# Substitutions in a minibinder against 8-oxo-dGTP diphosphatase

The binder covers a largely acidic surface on 8-oxo-dGTP diphosphatase from the Terrabacteria group. A glutamate-rich helix lies beside a loop that offers both hydrophobic side chains and exposed backbone.

Target sequence: MNNKKHIEVVAAVIKKDDKFFCCQRGQKNECAFKWEFPGGKIEPGETREEALKREIKEELDCNIIIEKFITTINYEYNTFLLTMHVYLCHLKDNEPILLEHKASLWCDKDKLETLDFAEADRLLLKFIK

Starting minibinder, 91 residues: QDLRVRFRGDGFPKLRRAIRNYYLYRRENGKEPSPETLESFMRDLSAEARALFLRLVDAYEKGGMDAAREFYRQLREVYKRQRRSSRFRRQ

This is the structural model for those sequences.
Amino acid sequence: MNNKKHIEVVAAVIKKDDKFFCCQRGQKNECAFKWEFPGGKIEPGETREEALKREIKEELDCNIIIEKFITTINYEYNTFLLTMHVYLCHLKDNEPILLEHKASLWCDKDKLETLDFAEADRLLLKFIK
Amino acid sequence: QDLRVRFRGDGFPKLRRAIRNYYLYRRENGKEPSPETLESFMRDLSAEARALFLRLVDAYEKGGMDAAREFYRQLREVYKRQRRSSRFRRQ
Repeated sequence: MNNKKHIEVVAAVIKKDDKFFCCQRGQKNECAFKWEFPGGKIEPGETREEALKREIKEELDCNIIIEKFITTINYEYNTFLLTMHVYLCHLKDNEPILLEHKASLWCDKDKLETLDFAEADRLLLKFIK
Repeated sequence: QDLRVRFRGDGFPKLRRAIRNYYLYRRENGKEPSPETLESFMRDLSAEARALFLRLVDAYEKGGMDAAREFYRQLREVYKRQRRSSRFRRQ
């Protein structure tokens, strides 16, 4: 039995009209240029909602309204266990500005299937309508 | 790599907004802002934050938007560590 480090994150499926907002990771490590739904680690003392709004503001300089919980994804990487809580969101007022991501796209469902998502994020796709 | 900064109050949000304005300017205009325009982005920044902003501008000049975004990511990591330490500091 190994006691892998457990990382708990939140992710936003930001919907506008019939499209979903996806981000491409920049040049870092082996995950370079993979696509993801924006989000990040829950920090000590934060609720899931607080963490998600904070991550979106810090990464994209925009505000979101969280509409509902979609699902939790559990994924085992070689060196850690990931738990990702996923929420359906919409933009409150501002368009996203990419402060650290390389690129972004507003994708309909068919386009989502064509992108090279990170492994855990790829599992999310079947829950998005 | 030796990024030593302490963010106070709304220092990080102010720096984020200045960086956002710089990114928007470059996207809209395709060229480096004048010194006067750069000053306008920095108007509300502390001396320390102005230095960081100018280092991001330098990163852009050396490696484009990708380099600037990487520097911002590093700033955010410092801010996250600082915030975490403040929340868990014991008396």

The binder's helix 1 meets target Asp61, Ile97 and Leu99, while its helix 4 runs past the loop from Leu98 to Lys102 and the glutamates around Glu58. All structures and binding outcomes here are computed predictions, with nothing measured experimentally. Each variant is made from the baseline, the best design so far.

## Tyr23Phe

When Tyr23Phe is introduced into the baseline, predicted binding declines. In helix 1, the binder's tyrosine rests against target Leu99 and hydrogen-bonds to its backbone. Phenylalanine keeps the packing but lacks the hydroxyl for that bond, which probably explains the loss in this setting. Tyrosine stays.

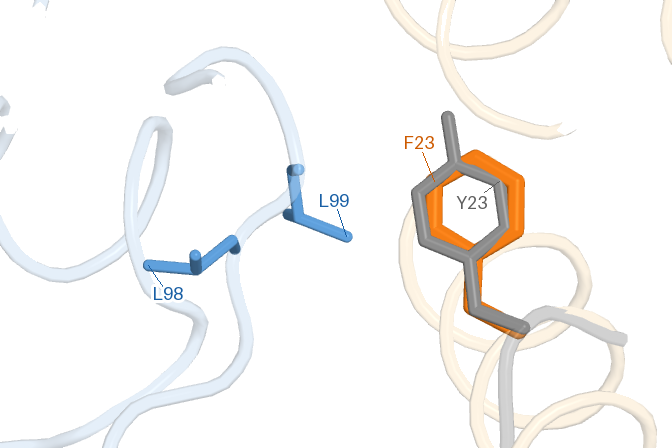
Tyr23Phe, with the old side chain in gray, the new one in orange, and target Leu98 and Leu99 in blue. Throughout, dashed lines are the polar contacts of just the one model drawn; a bond that most other predictions lack is treated as absent in the text.

## Arg16Tyr

Given Arg16Tyr, the variant is expected to fall far short of the baseline. Arg16, in binder helix 1, lies against target Lys57, Glu58 and Leu99 and forms a salt bridge with Asp61. Tyrosine touches much of the same patch but is neutral, suggesting that packing cannot replace the charge pair.

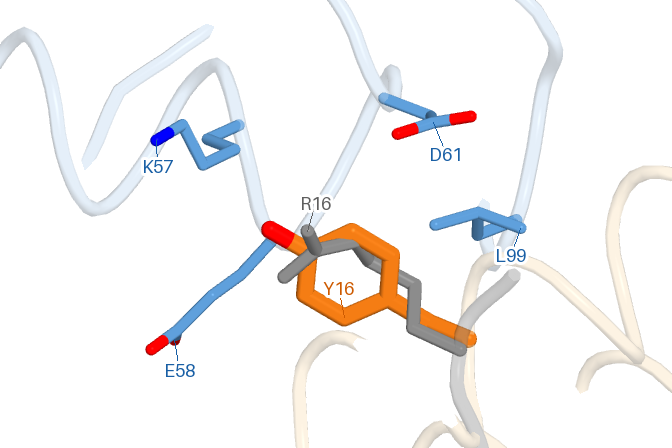
Arg16Tyr beside target Lys57, Glu58, Asp61 and Leu99.

## Tyr72Arg

Tyr72Arg is worth a look, because it greatly impairs predicted binding. From helix 4, the binder's Tyr72 hydrogen-bonds to the backbone of target Glu58 and leans on Leu99. Arginine preserves both interactions and adds a salt bridge to Glu100, so the contacts do not explain the loss. Perhaps a rigid ring fills this space better than a flexible chain.

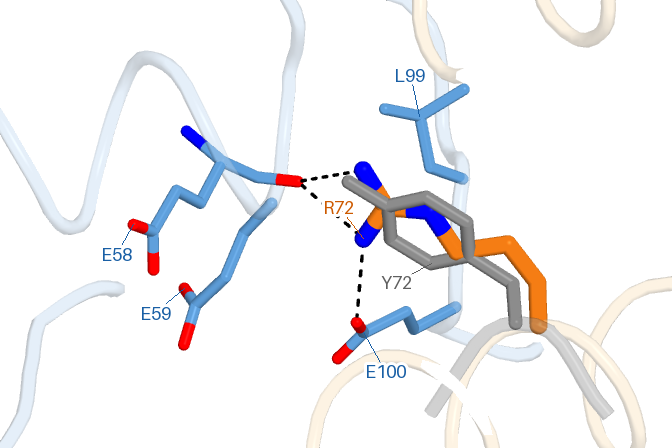
Tyr72Arg among target Glu58, Glu59, Leu99 and Glu100.

## Tyr72His

Tyr72His appears highly detrimental to modelled binding. The variant cannot be placed reliably on the target, so its contacts are unknown. Histidine is aromatic but shorter and more polar than tyrosine, and may fail to span the gap between target Leu99 and the Glu58 backbone.

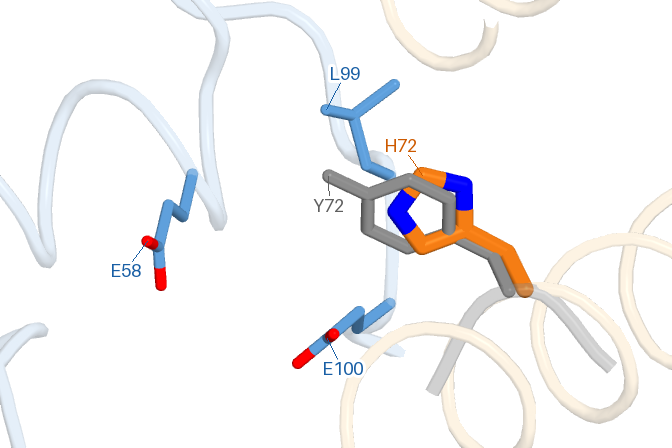
Tyr72His with target Glu58, Leu99 and Glu100.

## Arg20Lys/Arg76Val

Relative to the baseline, Arg20Lys/Arg76Val sharply weakens the predicted association, and no dependable bound arrangement emerges. In the baseline, binder Arg20 in helix 1 pairs with target Asp61, while Arg76 in helix 4 pairs with Glu55, Glu58, Glu59 and Glu100. Lysine conserves charge and valine removes it, making position 76 the likelier cause, although this variant cannot separate them.

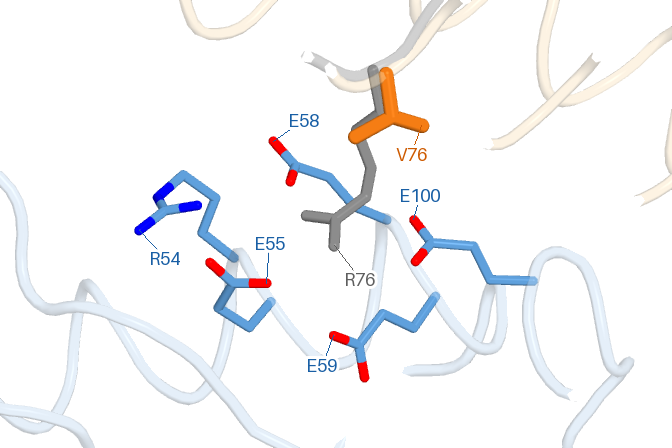
Arg76Val with target Arg54, Glu55, Glu58, Glu59 and Glu100.

## Arg69Met

With Arg69Met in place, computed binding drops steeply. Arg69, in binder helix 4, lies along the target loop and hydrogen-bonds to the backbone of Leu98, His101 and Lys102. Methionine retains much of the packing but cannot donate those bonds, a likely reason for the drop. Elsewhere, binder Arg27 gains a bond to the Leu98 backbone, and binder Arg83 loses its salt bridge to target Glu43.

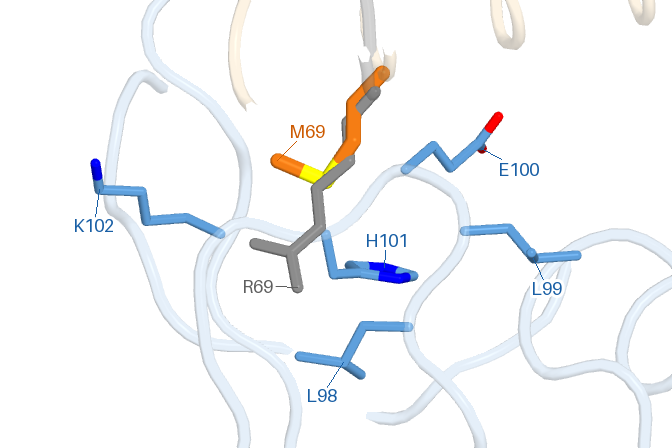
Arg69Met along the target loop from Leu98 to Lys102.

## Ala47Pro/Ala68Ser

The Ala47Pro/Ala68Ser variant is expected to bind less well than the baseline. These binder positions, in helices 3 and 4, make no lasting contact with the target before or after, and binder Arg16 merely gains packing against target Asp61. The contacts leave the decline unexplained, though proline can disturb a helix.

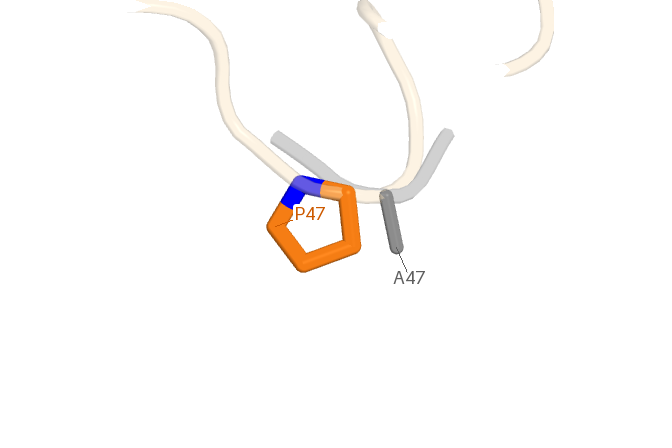
Ala47Pro, with no target residue near enough to be drawn.

## Arg16His/Arg20Phe

Arg16His/Arg20Phe deserves attention because it severely impairs predicted binding. Both helix 1 arginines form salt bridges with target Asp61, whereas histidine is mostly neutral and phenylalanine is nonpolar. The new complex is too uncertain to read, but the result fits a need for positive charge near that aspartate.

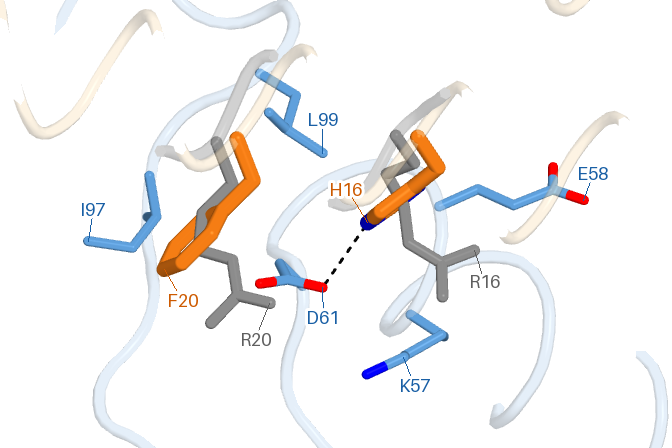
Arg16His/Arg20Phe with target Lys57, Glu58, Asp61, Ile97 and Leu99.

## Arg69Ser

Arg69Ser looks very damaging to computed binding. Where the binder's arginine follows the target loop and bonds to its backbone, serine only touches Glu100. Serine can donate a hydrogen bond, but it is probably too short to deliver one here. The starting design is still the baseline.

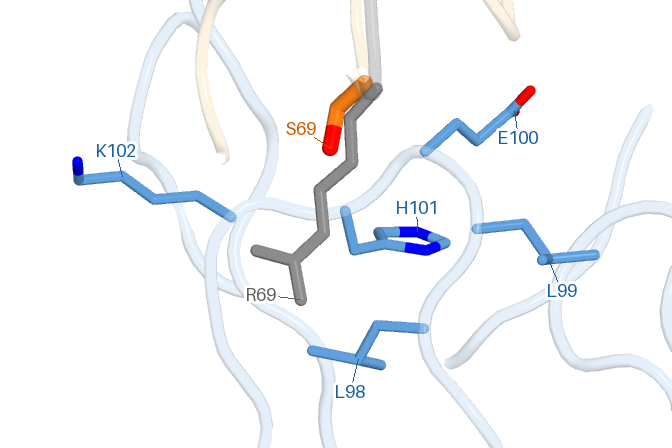
Arg69Ser beside the target loop from Leu98 to Lys102.

## Arg20Ala

Compared with the baseline, Arg20Ala strengthens the predicted association. Alanine gives up the salt bridge to target Asp61 but still sits against Asp61 and Ile97, and binder Arg17 takes over the charge pairing. Packing on Ile97 shifts from binder Leu24 to Tyr23, and binder Arg16 no longer has its charge close to target Lys57.

A small, helix-favoring residue may let this arginine-crowded stretch settle more comfortably. Arg20Ala is carried forward as the new baseline.

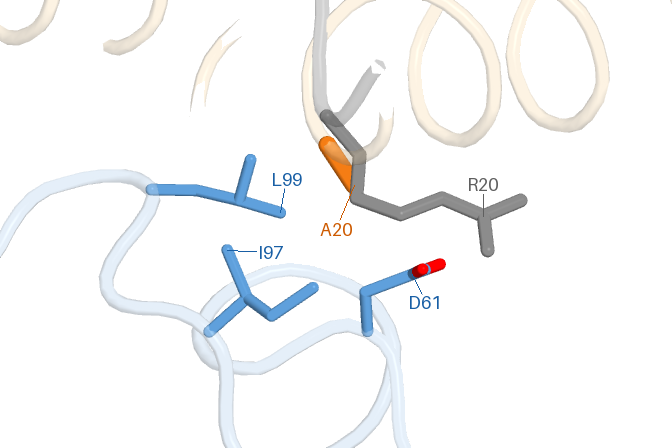
Arg20Ala with target Asp61, Ile97 and Leu99.

## Lys80His

When Lys80His enters the baseline, modelled binding declines. The helix 4 lysine only grazes target Glu43, while histidine contacts Glu43 and hydrogen-bonds to Arg54 and Glu58. Binder Phe12 and Tyr72 also gain packing on Glu58. However, binder Arg83 loses its salt bridges to Glu43 and Glu58, and its neighbor Arg84 picks up only Glu43. The added contacts may be worth less than those displaced.

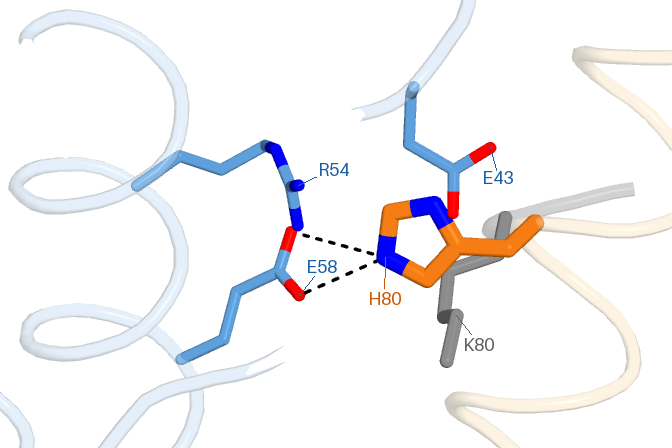
Lys80His near target Glu43, Arg54 and Glu58.

## Arg73Tyr/Phe88Ile

Given Arg73Tyr/Phe88Ile, both in helix 4, the variant is expected to roughly equal the baseline. Tyrosine lies against target Glu100 as arginine does, and position 88 has no persistent target contact either way. Binder Tyr23 regains a bond to the target Leu99 backbone that the Arg20Ala baseline lacks, without evident net benefit. Neither substitution is kept.

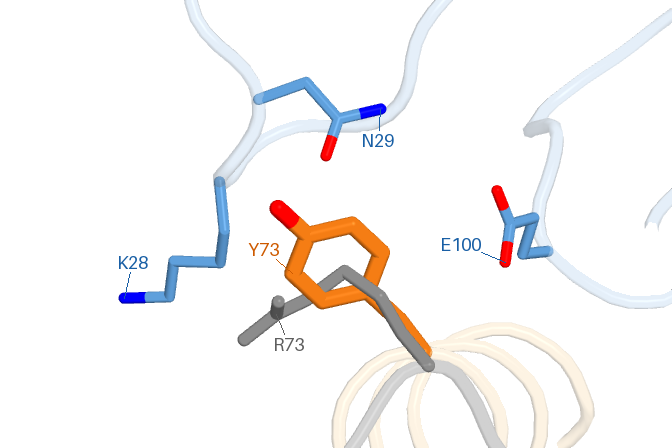
Arg73Tyr near target Lys28, Asn29 and Glu100.

## Tyr23Leu/Arg76Asn

Tyr23Leu/Arg76Asn is instructive because it greatly reduces predicted binding. Binder Tyr23 covers target Ile97, Leu98 and Leu99, a stretch that leucine scarcely reaches. Binder Asn76 touches target Glu58 and hydrogen-bonds to Glu100, but the arginine's salt bridges vanish. Either loss could matter, and new contacts from binder Arg16 and Leu24 do not compensate.

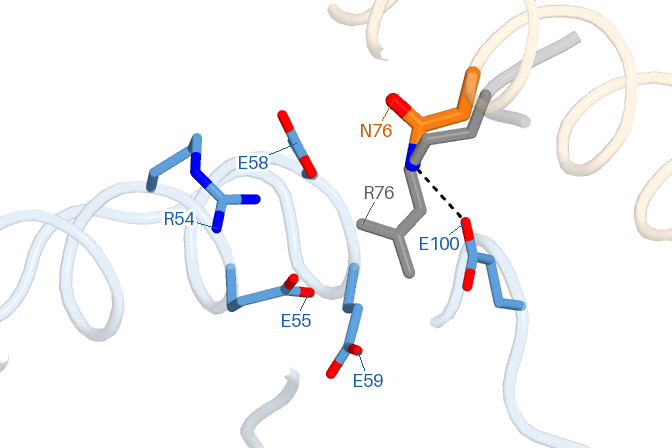
Arg76Asn among target Arg54, Glu55, Glu58, Glu59 and Glu100.

## Leu24Tyr

Leu24Tyr appears largely inconsequential for predicted binding. The helix 1 leucine just brushes target Ile97, and the larger tyrosine makes fuller contact with it. Extra packing at this spot seems to add little, and the baseline keeps leucine.

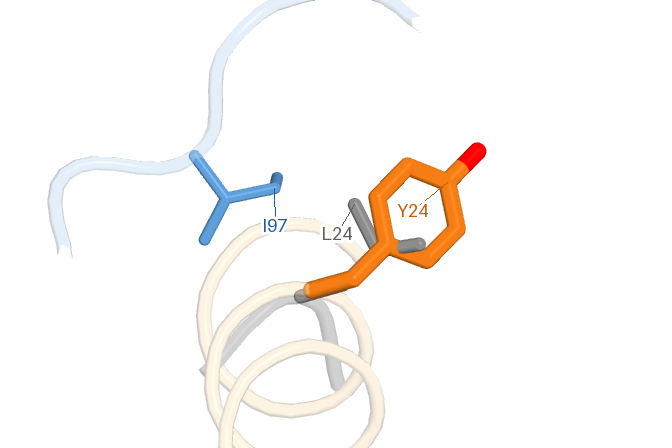
Leu24Tyr next to target Ile97.

## Arg76Leu

Relative to the baseline, Arg76Leu greatly weakens the computed association. Leucine still rests on target Glu58 but cannot form salt bridges with the surrounding glutamates. Binder Lys80 now pairs with target Glu55, close to the like-charged Arg54, and binder Arg73 bonds to the Glu100 backbone, yet neither rescues the variant. This substitution isolates position 76 and suggests that the acidic cluster needs a positive charge at its center.

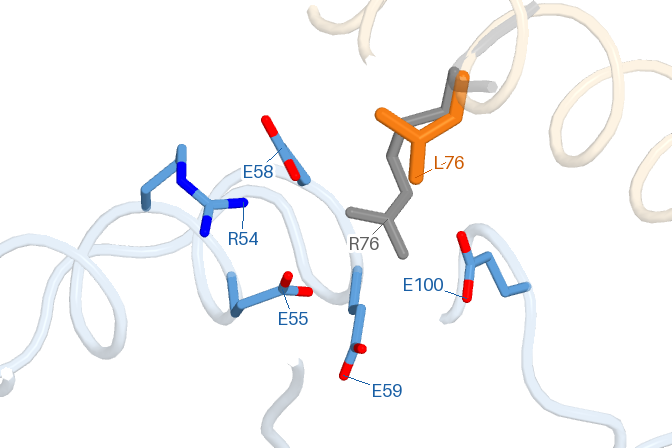
Arg76Leu with target Arg54, Glu55, Glu58, Glu59 and Glu100.

## Asp66Tyr/Arg69Asp

Once Asp66Tyr/Arg69Asp is introduced, predicted binding falls sharply, leaving no trustworthy model of the complex. In helix 4, tyrosine removes the charge that pairs with target Lys102. Aspartate at binder position 69 cannot donate hydrogen bonds to the loop backbone and may repel target Glu100. Both changes could contribute.

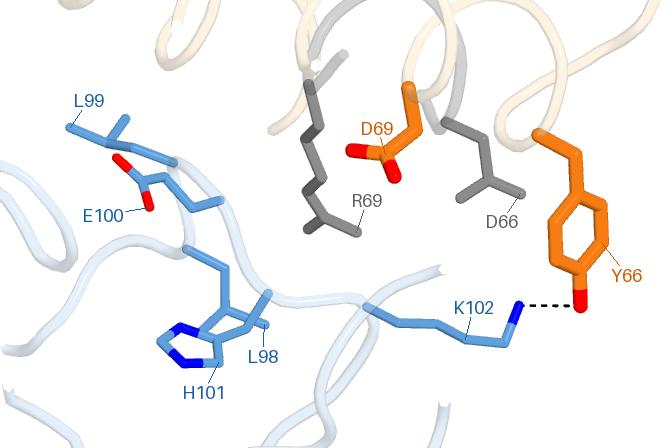
Asp66Tyr/Arg69Asp with the target loop from Leu98 to Lys102.

## Tyr23Phe/Arg69Gln

Given Tyr23Phe/Arg69Gln, the variant is expected to surpass the baseline. Binder Gln69 loses the bond to the target Lys102 backbone but keeps those to Leu98 and His101, which neither methionine nor serine does. This suggests that reach and hydrogen bonding matter more here than charge. Binder Phe23 narrows its packing to target Leu99, while binder Leu24 returns to Ile97. Binder Arg16 and Arg27 gain bonds to the backbone of target Lys57 and Leu98, respectively.

Tyr23Phe alone is unfavorable in the starting design, but in this baseline the tyrosine has no bond to Leu99 to lose, so removing its hydroxyl may cost less. Neither substitution can be credited separately, and both are carried forward.

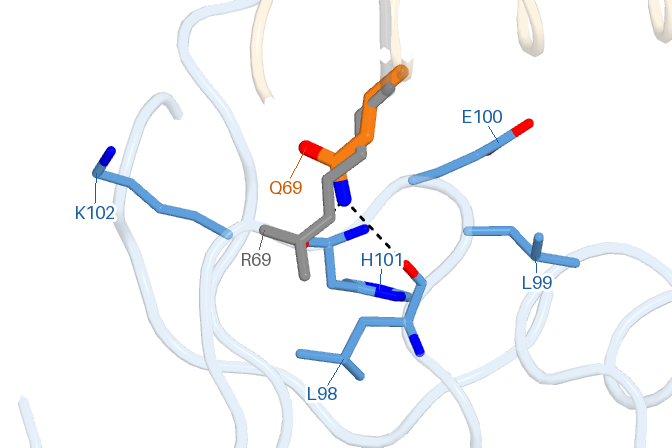
Arg69Gln along the target loop from Leu98 to Lys102.

## Arg20Ala/Tyr23Phe/Arg69Gln and what the target wants

The best design overall carries Arg20Ala/Tyr23Phe/Arg69Gln. It is predicted to bind far better than the starting design, with a confidently modelled interface.

Final sequence: QDLRVRFRGDGFPKLRRAIANYFLYRRENGKEPSPETLESFMRDLSAEARALFLRLVDAYEKGGMDAAQEFYRQLREVYKRQRRSSRFRRQ

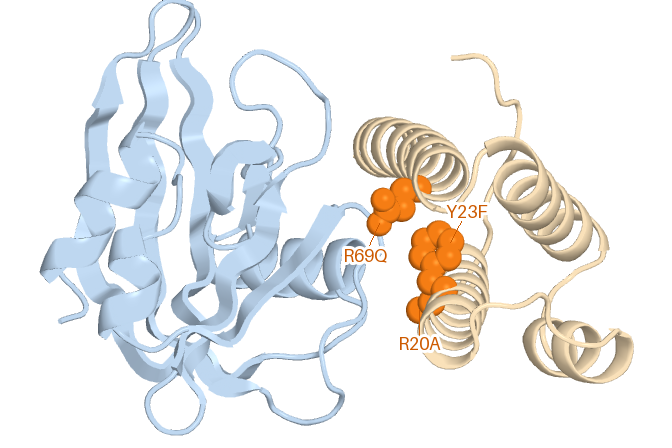
The final complex, with the target in pale blue, the binder in pale orange, and the Arg20Ala/Tyr23Phe/Arg69Gln side chains as orange spheres.

The predictions favor an interface built around binder positions 16, 69, 72 and 76. Arginine suits position 16, beside target Asp61, and position 76, within the glutamate cluster. Position 72 prefers tyrosine, spanning target Leu99 and the Glu58 backbone. Position 69 calls for a hydrogen-bond donor long enough to reach the loop backbone, such as glutamine or arginine.

Around this core, they favor a small alanine at binder position 20, with Arg17 available to pair with target Asp61, and an aromatic ring at position 23 against Leu99. Positions 24, 73 and 88 seem more tolerant. The changes to avoid are neutralizing Arg16 or Arg76, replacing Tyr72 with arginine or histidine, placing a short or nonpolar residue at position 69, and adding contacts at the expense of binder Arg83's salt bridges.